Side-chain changes in a minibinder against a DUF3325 protein

The target is a DUF3325 domain-containing protein from Sphingomonadaceae.

Target sequence: MIWLWLSAAFMVTTAGVHSVLGYRRLIVPLLRSEAGPLADPLSRRIIRFAWHATSVLMLISAAAVAWPGTSPSLLTVVGAAWLATGLVNAAYTRGRHIAWPALSGAGIFALIGALANP

Starting minibinder sequence: SVEAAERKIEIVKTIIKAFEKAIENNKEQLEVLKEEKEEEGVDNEEEIEDIEINIAILKVIIKLLKIALKEFKEEKKKAEAEAAAAQ

Structure prediction before any mutation:
Amino acid sequence: MIWLWLSAAFMVTTAGVHSVLGYRRLIVPLLRSEAGPLADPLSRRIIRFAWHATSVLMLISAAAVAWPGTSPSLLTVVGAAWLATGLVNAAYTRGRHIAWPALSGAGIFALIGALANP
Amino acid sequence: SVEAAERKIEIVKTIIKAFEKAIENNKEQLEVLKEEKEEEGVDNEEEIEDIEINIAILKVIIKLLKIALKEFKEEKKKAEAEAAAAQ
């Protein structure tokens, strides 16, 4: 139980960092450029929406791992997916992006939780 | 069972080693970034901060994994005692 709550905490933190820091560092300057398709105001609104919607999907993962009675098989799938995402992020960014330890930690603690409560 | 607990212990030990290696790699990257800033005047303060945050998060993860390792070692001791009592 504690390990699943830690996993959920990492997922919530990732969602928050994604919608606050990721948005400010990447999305705001990108949208300000108005380059190419971004000259269209609707396109800018869609990108903003999609960016934050990704954070909502991360929160859904957090609810799933924290939910009483979620099966160990489902916890393993969710944990493996988050760990794989963290590892791919680390490989793609050569370990320099802030997201990969949080993504990996979220996955690892879901897997530990599944191991502890089979 | 003793075997199940041993497998959990080995999994956690392997994960800890991987994260310790990741910290070492991040520390090496940090030194490179600091050298580029100091000697070449590269404006990379944001990257330095990100690597420092990564190291801090990795240290927290390792600390929590060591707690999990201790729990699985206690699980093994209990399984060993149960096996001995059944003989």

All structures and binding effects described here are computed, not measured.

The first variant changes N to I at position 54 of the template, meaning the best design so far, initially the starting binder. N54, in the binder's second helix, hydrogen-bonds to the backbone of target loop residues G95 and H97 and rests against target P101. Against the template, this change is predicted to lose heavily on binding. No reliable bound arrangement emerges. Isoleucine has no side-chain amide, so it probably leaves the loop's polar backbone without a partner.

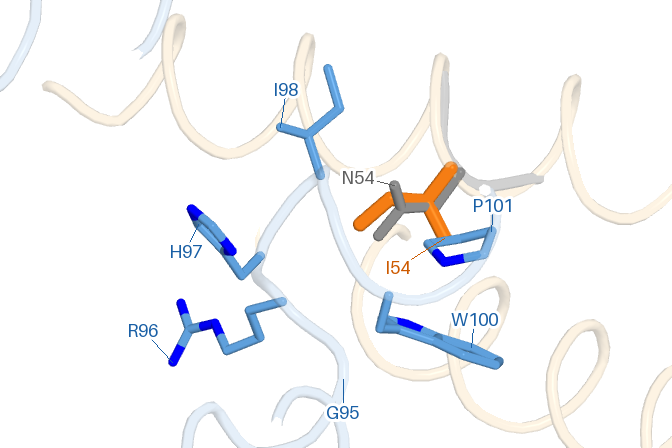
N to I at position 54, overlaid on the template's pose near target G95, H97 and P101, with the old side chain gray, the new one orange and target residues blue. The close-ups each come from a single predicted structure, whose polar contacts are dashed; some don't hold up in repeat predictions, and the text doesn't count them.

The next variant combines A to R at position 22, L to V at position 65 and A to E at position 68. In the template, A22 touches target W100, L65 touches target F109, and A68 sits against target W3 and I112. The variant is predicted to be much the weaker binder, and it cannot be placed on the target with confidence. Putting long, charged side chains against nonpolar surfaces is a plausible cause, although the effects of the changes cannot be separated.

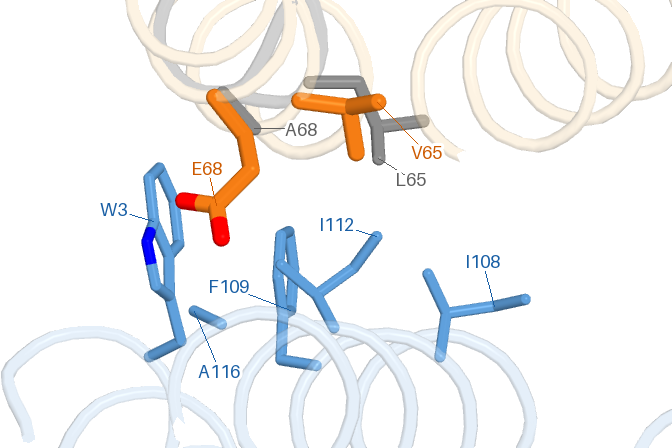
A to E at position 68 and L to V at position 65, overlaid on the template's pose near target W3, F109 and I112.

Another combination is A to W at position 22, Q to Y at position 29 and D to E at position 50. Binder A22 lies against target W100, Q29 hydrogen-bonds to the backbone of target R94, and D50 forms a salt bridge with target R25 while touching target I98. The predicted effect is strongly affinity-reducing, with no dependable model of the complex. Every replacement is larger than the original, so crowding may be responsible, but no single change can be blamed.

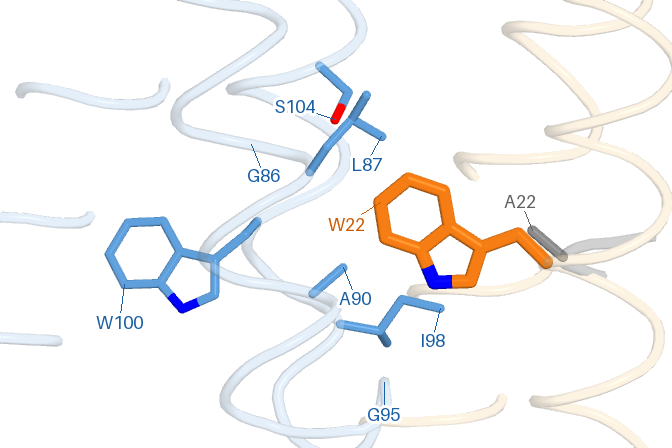
A to W at position 22, with target residues including I98, W100 and S104.

Changing L to G at position 64 removes a side chain that lies against target L6 and F109. Against the template, this change is expected to tie on binding. G64 only grazes target W3 and F109, and binder I11, Q29 and I51 lose their contacts with target L115, R94 and R96, respectively. The leucine apparently adds little overall, despite its place in the interface. A tie leaves the template as it is.

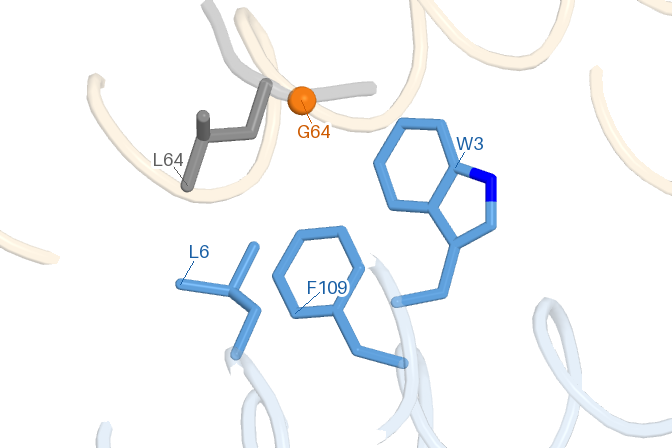
L to G at position 64, with target W3, L6 and F109.

The next variant carries A to F at position 22, E to Q at position 47 and L to H at position 65. Binder A22 and L65 meet target W100 and F109, respectively, while E47 just reaches target R96. The modelled result is a far weaker binder with no well-defined placement. Phenylalanine may be too large for its site, or histidine too polar for its neighbours, but the combination does not reveal which change matters.

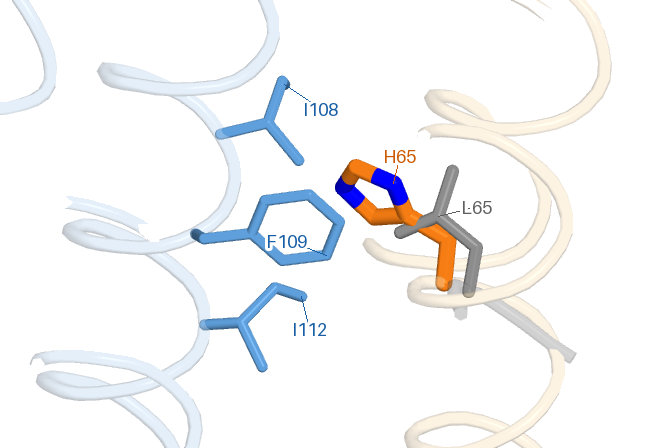
L to H at position 65, overlaid on the template's pose near target I108, F109 and I112.

Changing E to N at position 39 alters a first-helix residue that has no lasting contact with the target. The change is computed to be affinity-neutral, and N39 likewise stays clear. Binder I11 and Q29 again lose their contacts with target L115 and R94. Interactions that vanish after a remote change, at no evident cost, are probably marginal.

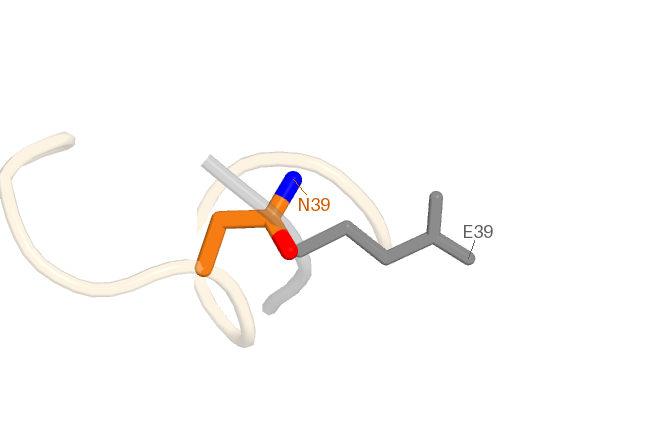
E to N at position 39, with no target residue near enough to draw.

Changing L to A at position 65 shortens a side chain that rests on target F109. Against the template, the prediction is a tie on binding. A65 only brushes F109. Elsewhere, binder K8 gains packing against target L115, while Q29 loses its hydrogen bond and I53 parts from target I98. The full bulk of leucine thus seems dispensable here.

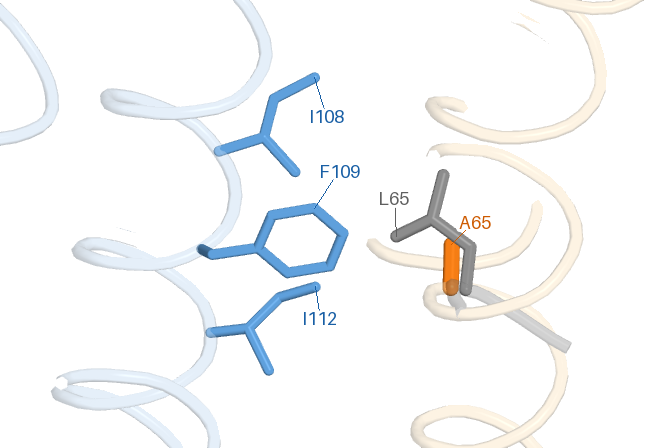
L to A at position 65, with target I108, F109 and I112.

In the first helix, changing K to Y at position 8 replaces a lysine that hydrogen-bonds to the backbone of target L115. Built from the template, this variant is predicted to be by far the weaker binder, and its position on the target is uncertain. A rigid aromatic side chain probably cannot deliver a hydrogen-bond donor to the spot that the flexible lysine reaches.

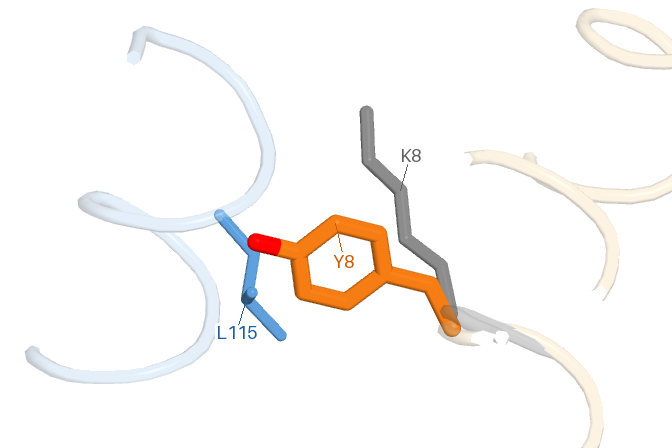
K to Y at position 8, overlaid on the template's pose beside target L115.

Changing E to R at position 46 reverses the charge of a residue that lies along target R25 and forms a salt bridge with it. The reversal is predicted to be affinity-neutral. R46 still rests against R25, now bringing like charges close together. The salt bridge apparently contributes little, perhaps because water screens the charges and binder D50 still pairs with R25.

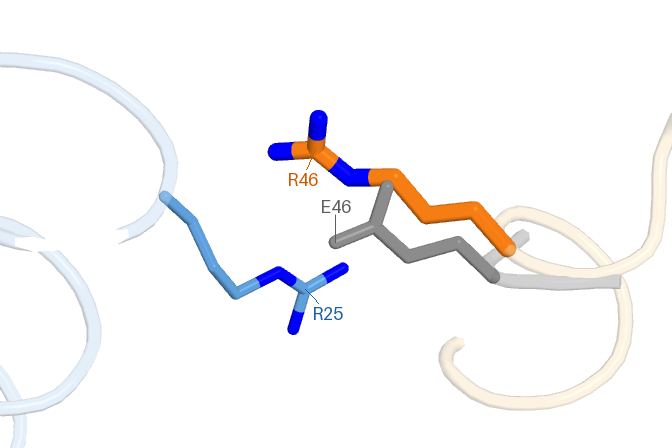
E to R at position 46, with target R25.

Changing K to R at position 8 puts a different positive group in place of the amine that bonds to the backbone of target L115. Against the template, this change is expected to lose on binding. R8 makes only glancing contact with target L115 and P118, and the hydrogen bond is gone. Together with the tyrosine result, this suggests that the site depends on lysine's geometry, and that charge alone is insufficient.

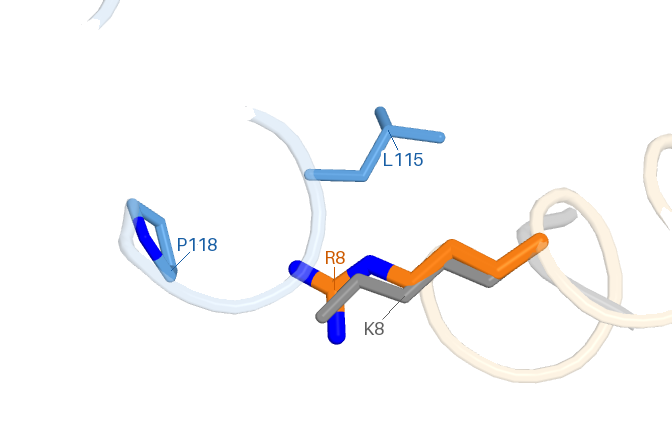
K to R at position 8, with target L115 and P118.

Changing A to F at position 68 adds an aromatic ring where a methyl group meets target W3 and I112. The resulting variant is computed to be much the weaker binder, with no convincing bound structure. Phenylalanine matches the nonpolar character of these neighbours, so the likely problem is size: the helix may approach the target too closely to admit a ring.

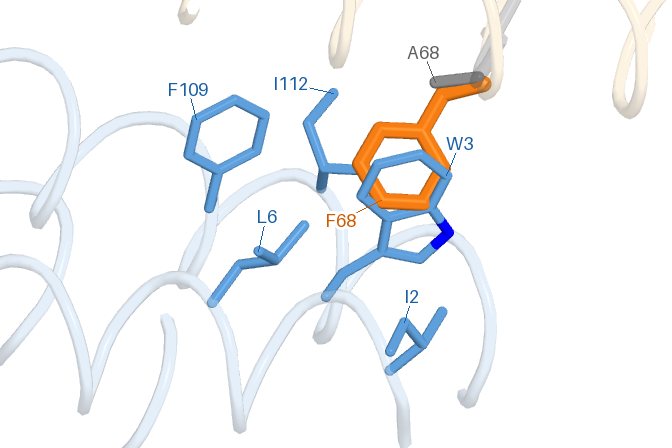
A to F at position 68, overlaid on the template's pose near target W3, L6, F109 and I112.

The next variant joins N to S at position 26, V to I at position 60 and L to G at position 64. Binder N26 skims target G95 and W100, V60 has no persistent contact, and L64 lies against target L6 and F109. The set is predicted to be affinity-enhancing, and all three changes pass into the new template. S26 makes no regular contact, I60 just reaches target F10, and G64 grazes target W3 and F109. Binder I11 leaves target L115, and E71 loses its hydrogen bond and packing with W3. These contacts do not explain the gain. Since the glycine alone ties, the benefit presumably involves the other changes or the combination.

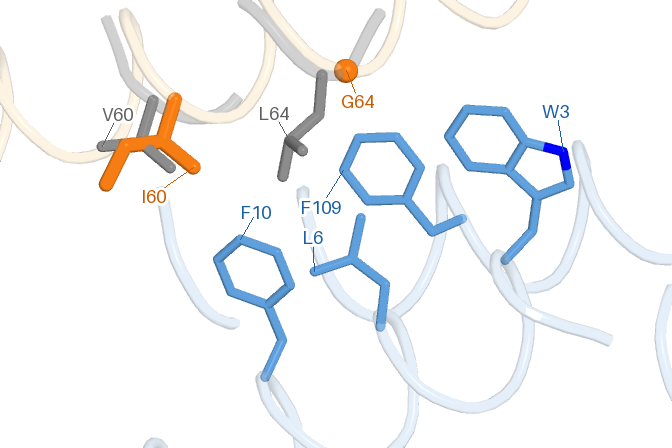
L to G at position 64 and V to I at position 60, with target W3, L6, F10 and F109.

On this template, changing L to F at position 58 enlarges a residue that sits against target W100 and P101. The change is predicted to lose on binding by a wide margin, and no trustworthy complex results. The branched leucine probably fits against these target rings in a way that a larger, flat side chain cannot.

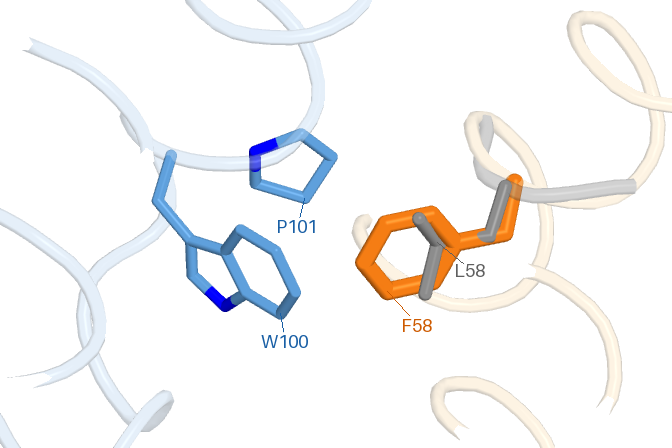
L to F at position 58, with target W100 and P101.

Changing L to F at position 65 alters a residue that now touches target I108, F109 and I112. This variant is expected to bind far more weakly than the template, and it finds no clear seat on the target. Since alanine is tolerated here in the starting design, the site seems to accept a loss of volume more readily than an added ring.

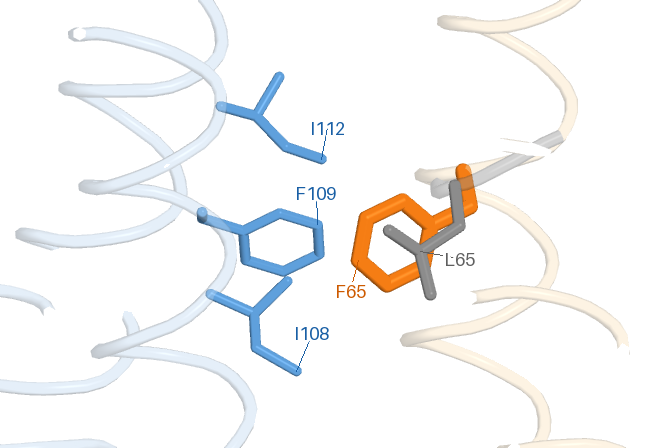
L to F at position 65, with target I108, F109 and I112.

Changing I to A at position 67 trims a side chain that leans on target W3. The computed effect is affinity-enhancing, and the variant becomes the template. A67 keeps the contact with W3. Alanine favors a helix more than isoleucine does and may leave the tryptophan more room, although the contacts alone do not establish either explanation.

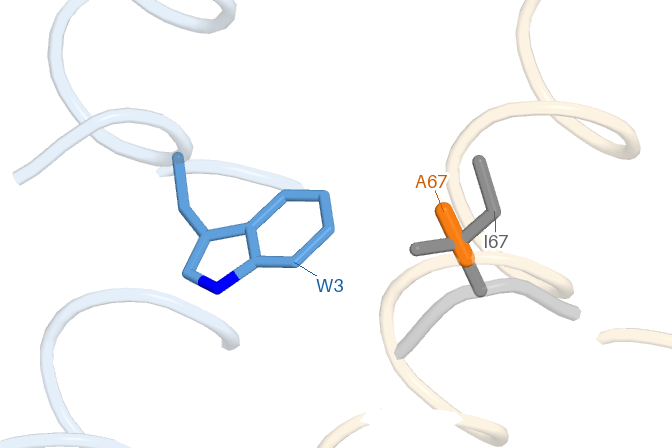
I to A at position 67, with target W3.

Changing D to H at position 50 replaces the acid that pairs with target R25 and touches target I98. Against the template, the modelled outcome is a tie on binding. H50 keeps the I98 contact and exchanges the salt bridge for a hydrogen bond to the backbone of target R96. Binder A22 and E46 lose their packing against target W100 and R25, respectively. The new bond may offset these losses, but the template retains D50.

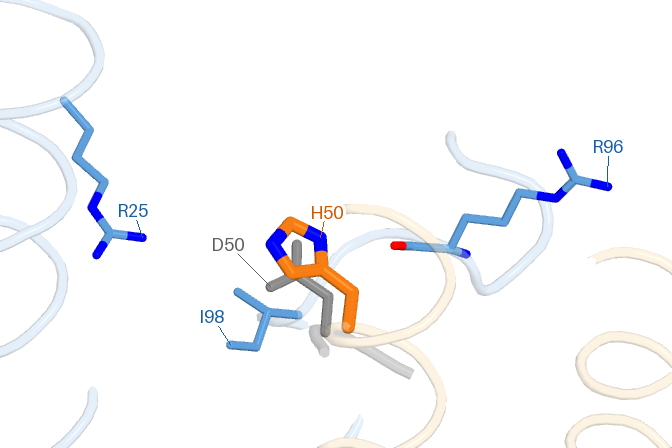
D to H at position 50, with target R25, R96 and I98.

Changing I to T at position 57 puts a smaller, more polar residue where isoleucine meets target P101. This variant is predicted to be the stronger binder and takes over as the template. T57 still rests on P101, and no new hydrogen bond to the target appears. The shorter side chain may fit more comfortably, but the contacts leave the cause open.

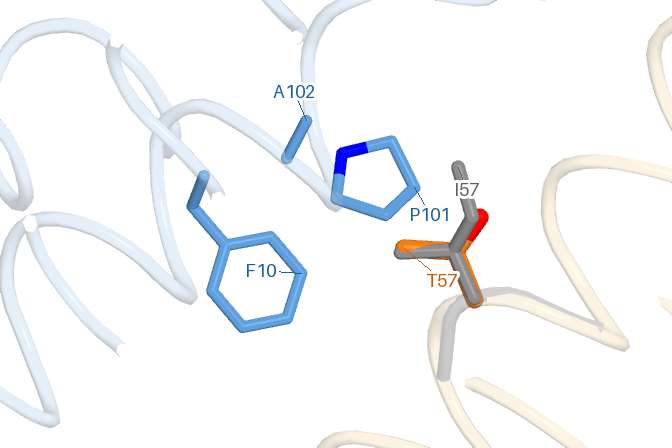
I to T at position 57, with target F10, P101 and A102.

Another variant combines F to L at position 19, A to V at position 22 and F to S at position 72. Binder F19 lies against target S104 and I108, A22 against target W100, and F72 against target A116. The expected effect is sharply affinity-reducing. V22 still touches W100, but L19 and S72 hold no stable contact. Binder K8 and Q29 lose their hydrogen bonds and I15 leaves I108, while Q29 comes to rest on target R96. Removing the rings may loosen packing enough to shift the first helix, although valine could also contribute.

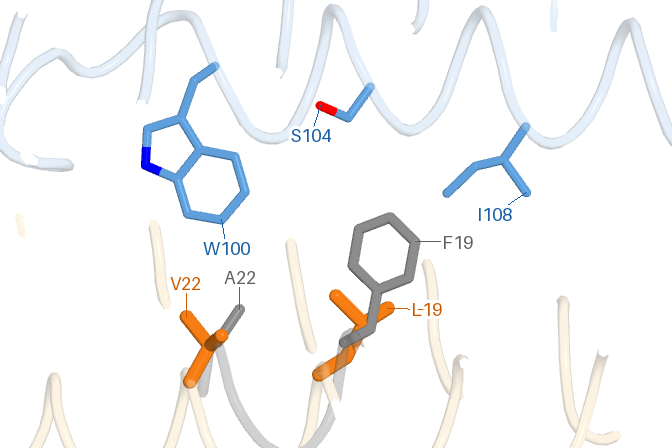
A to V at position 22 and F to L at position 19, with target W100, S104 and I108.

Changing E to D at position 71 shortens an acidic side chain that, in the current template, once more lies against target W3. The change is predicted to tie on binding and is not carried forward. D71 scarcely reaches W3, which suggests that this contact matters little.

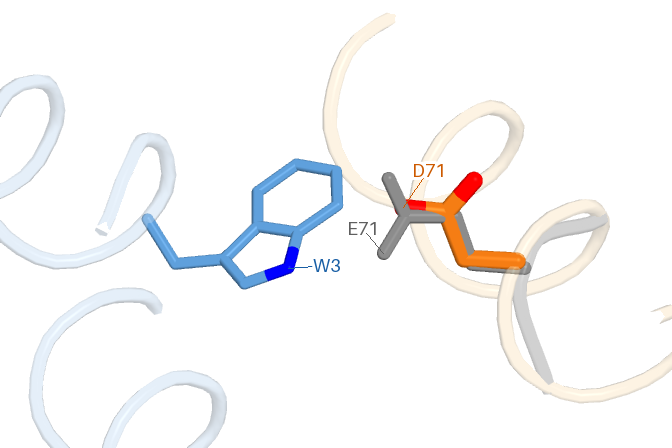
E to D at position 71, with target W3.

The best design overall carries N to S at position 26, I to T at position 57, V to I at position 60, L to G at position 64 and I to A at position 67. It is predicted to bind far better than the starting design, and its interface is modelled with confidence.

Final sequence: SVEAAERKIEIVKTIIKAFEKAIENSKEQLEVLKEEKEEEGVDNEEEIEDIEINIATLKIIIKGLKAALKEFKEEKKKAEAEAAAAQ

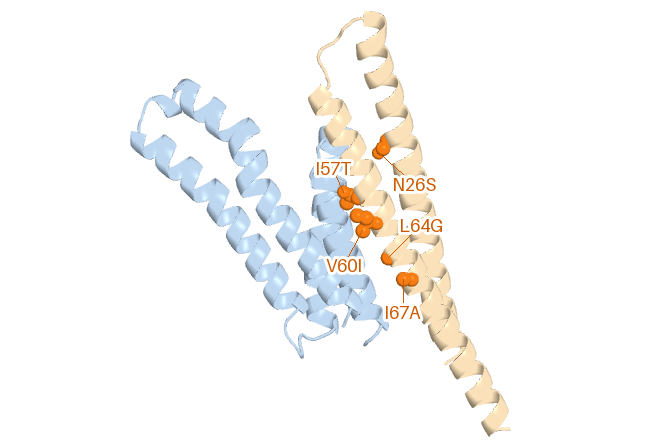
The whole final complex, with the target pale blue, the binder pale orange and side chains that differ from the start as orange spheres.

Against this target, the predictions favor precise hydrogen bonds to the backbone on either side of a close-fitting nonpolar surface. Binder position 54 is best left as asparagine, which engages target G95 and H97, and position 8 as lysine, which reaches target L115. Even arginine falls short there. Individual salt bridges from binder E46 and D50 to target R25 appear replaceable. Binder E47 also pairs with target R96 in the final complex, though its contribution is not isolated.

On the nonpolar surface, the favored arrangement keeps binder L58 against target W100 and P101, L65 against target F109 and I112, and the small A68 against target W3. Binder I15 and I61 also contribute contacts but are untested. The rings of binder F19 and F72 and the small A22 seem worth keeping, on evidence from combined changes only.

The predictions also favor smaller side chains at binder positions 57 and 67, threonine and alanine respectively, along with S26, I60 and G64 taken as a set. They argue against giving up the hydrogen bonds of K8 or N54, and against adding bulk where the fit already seems close, particularly phenylalanine at binder position 58, 65 or 68.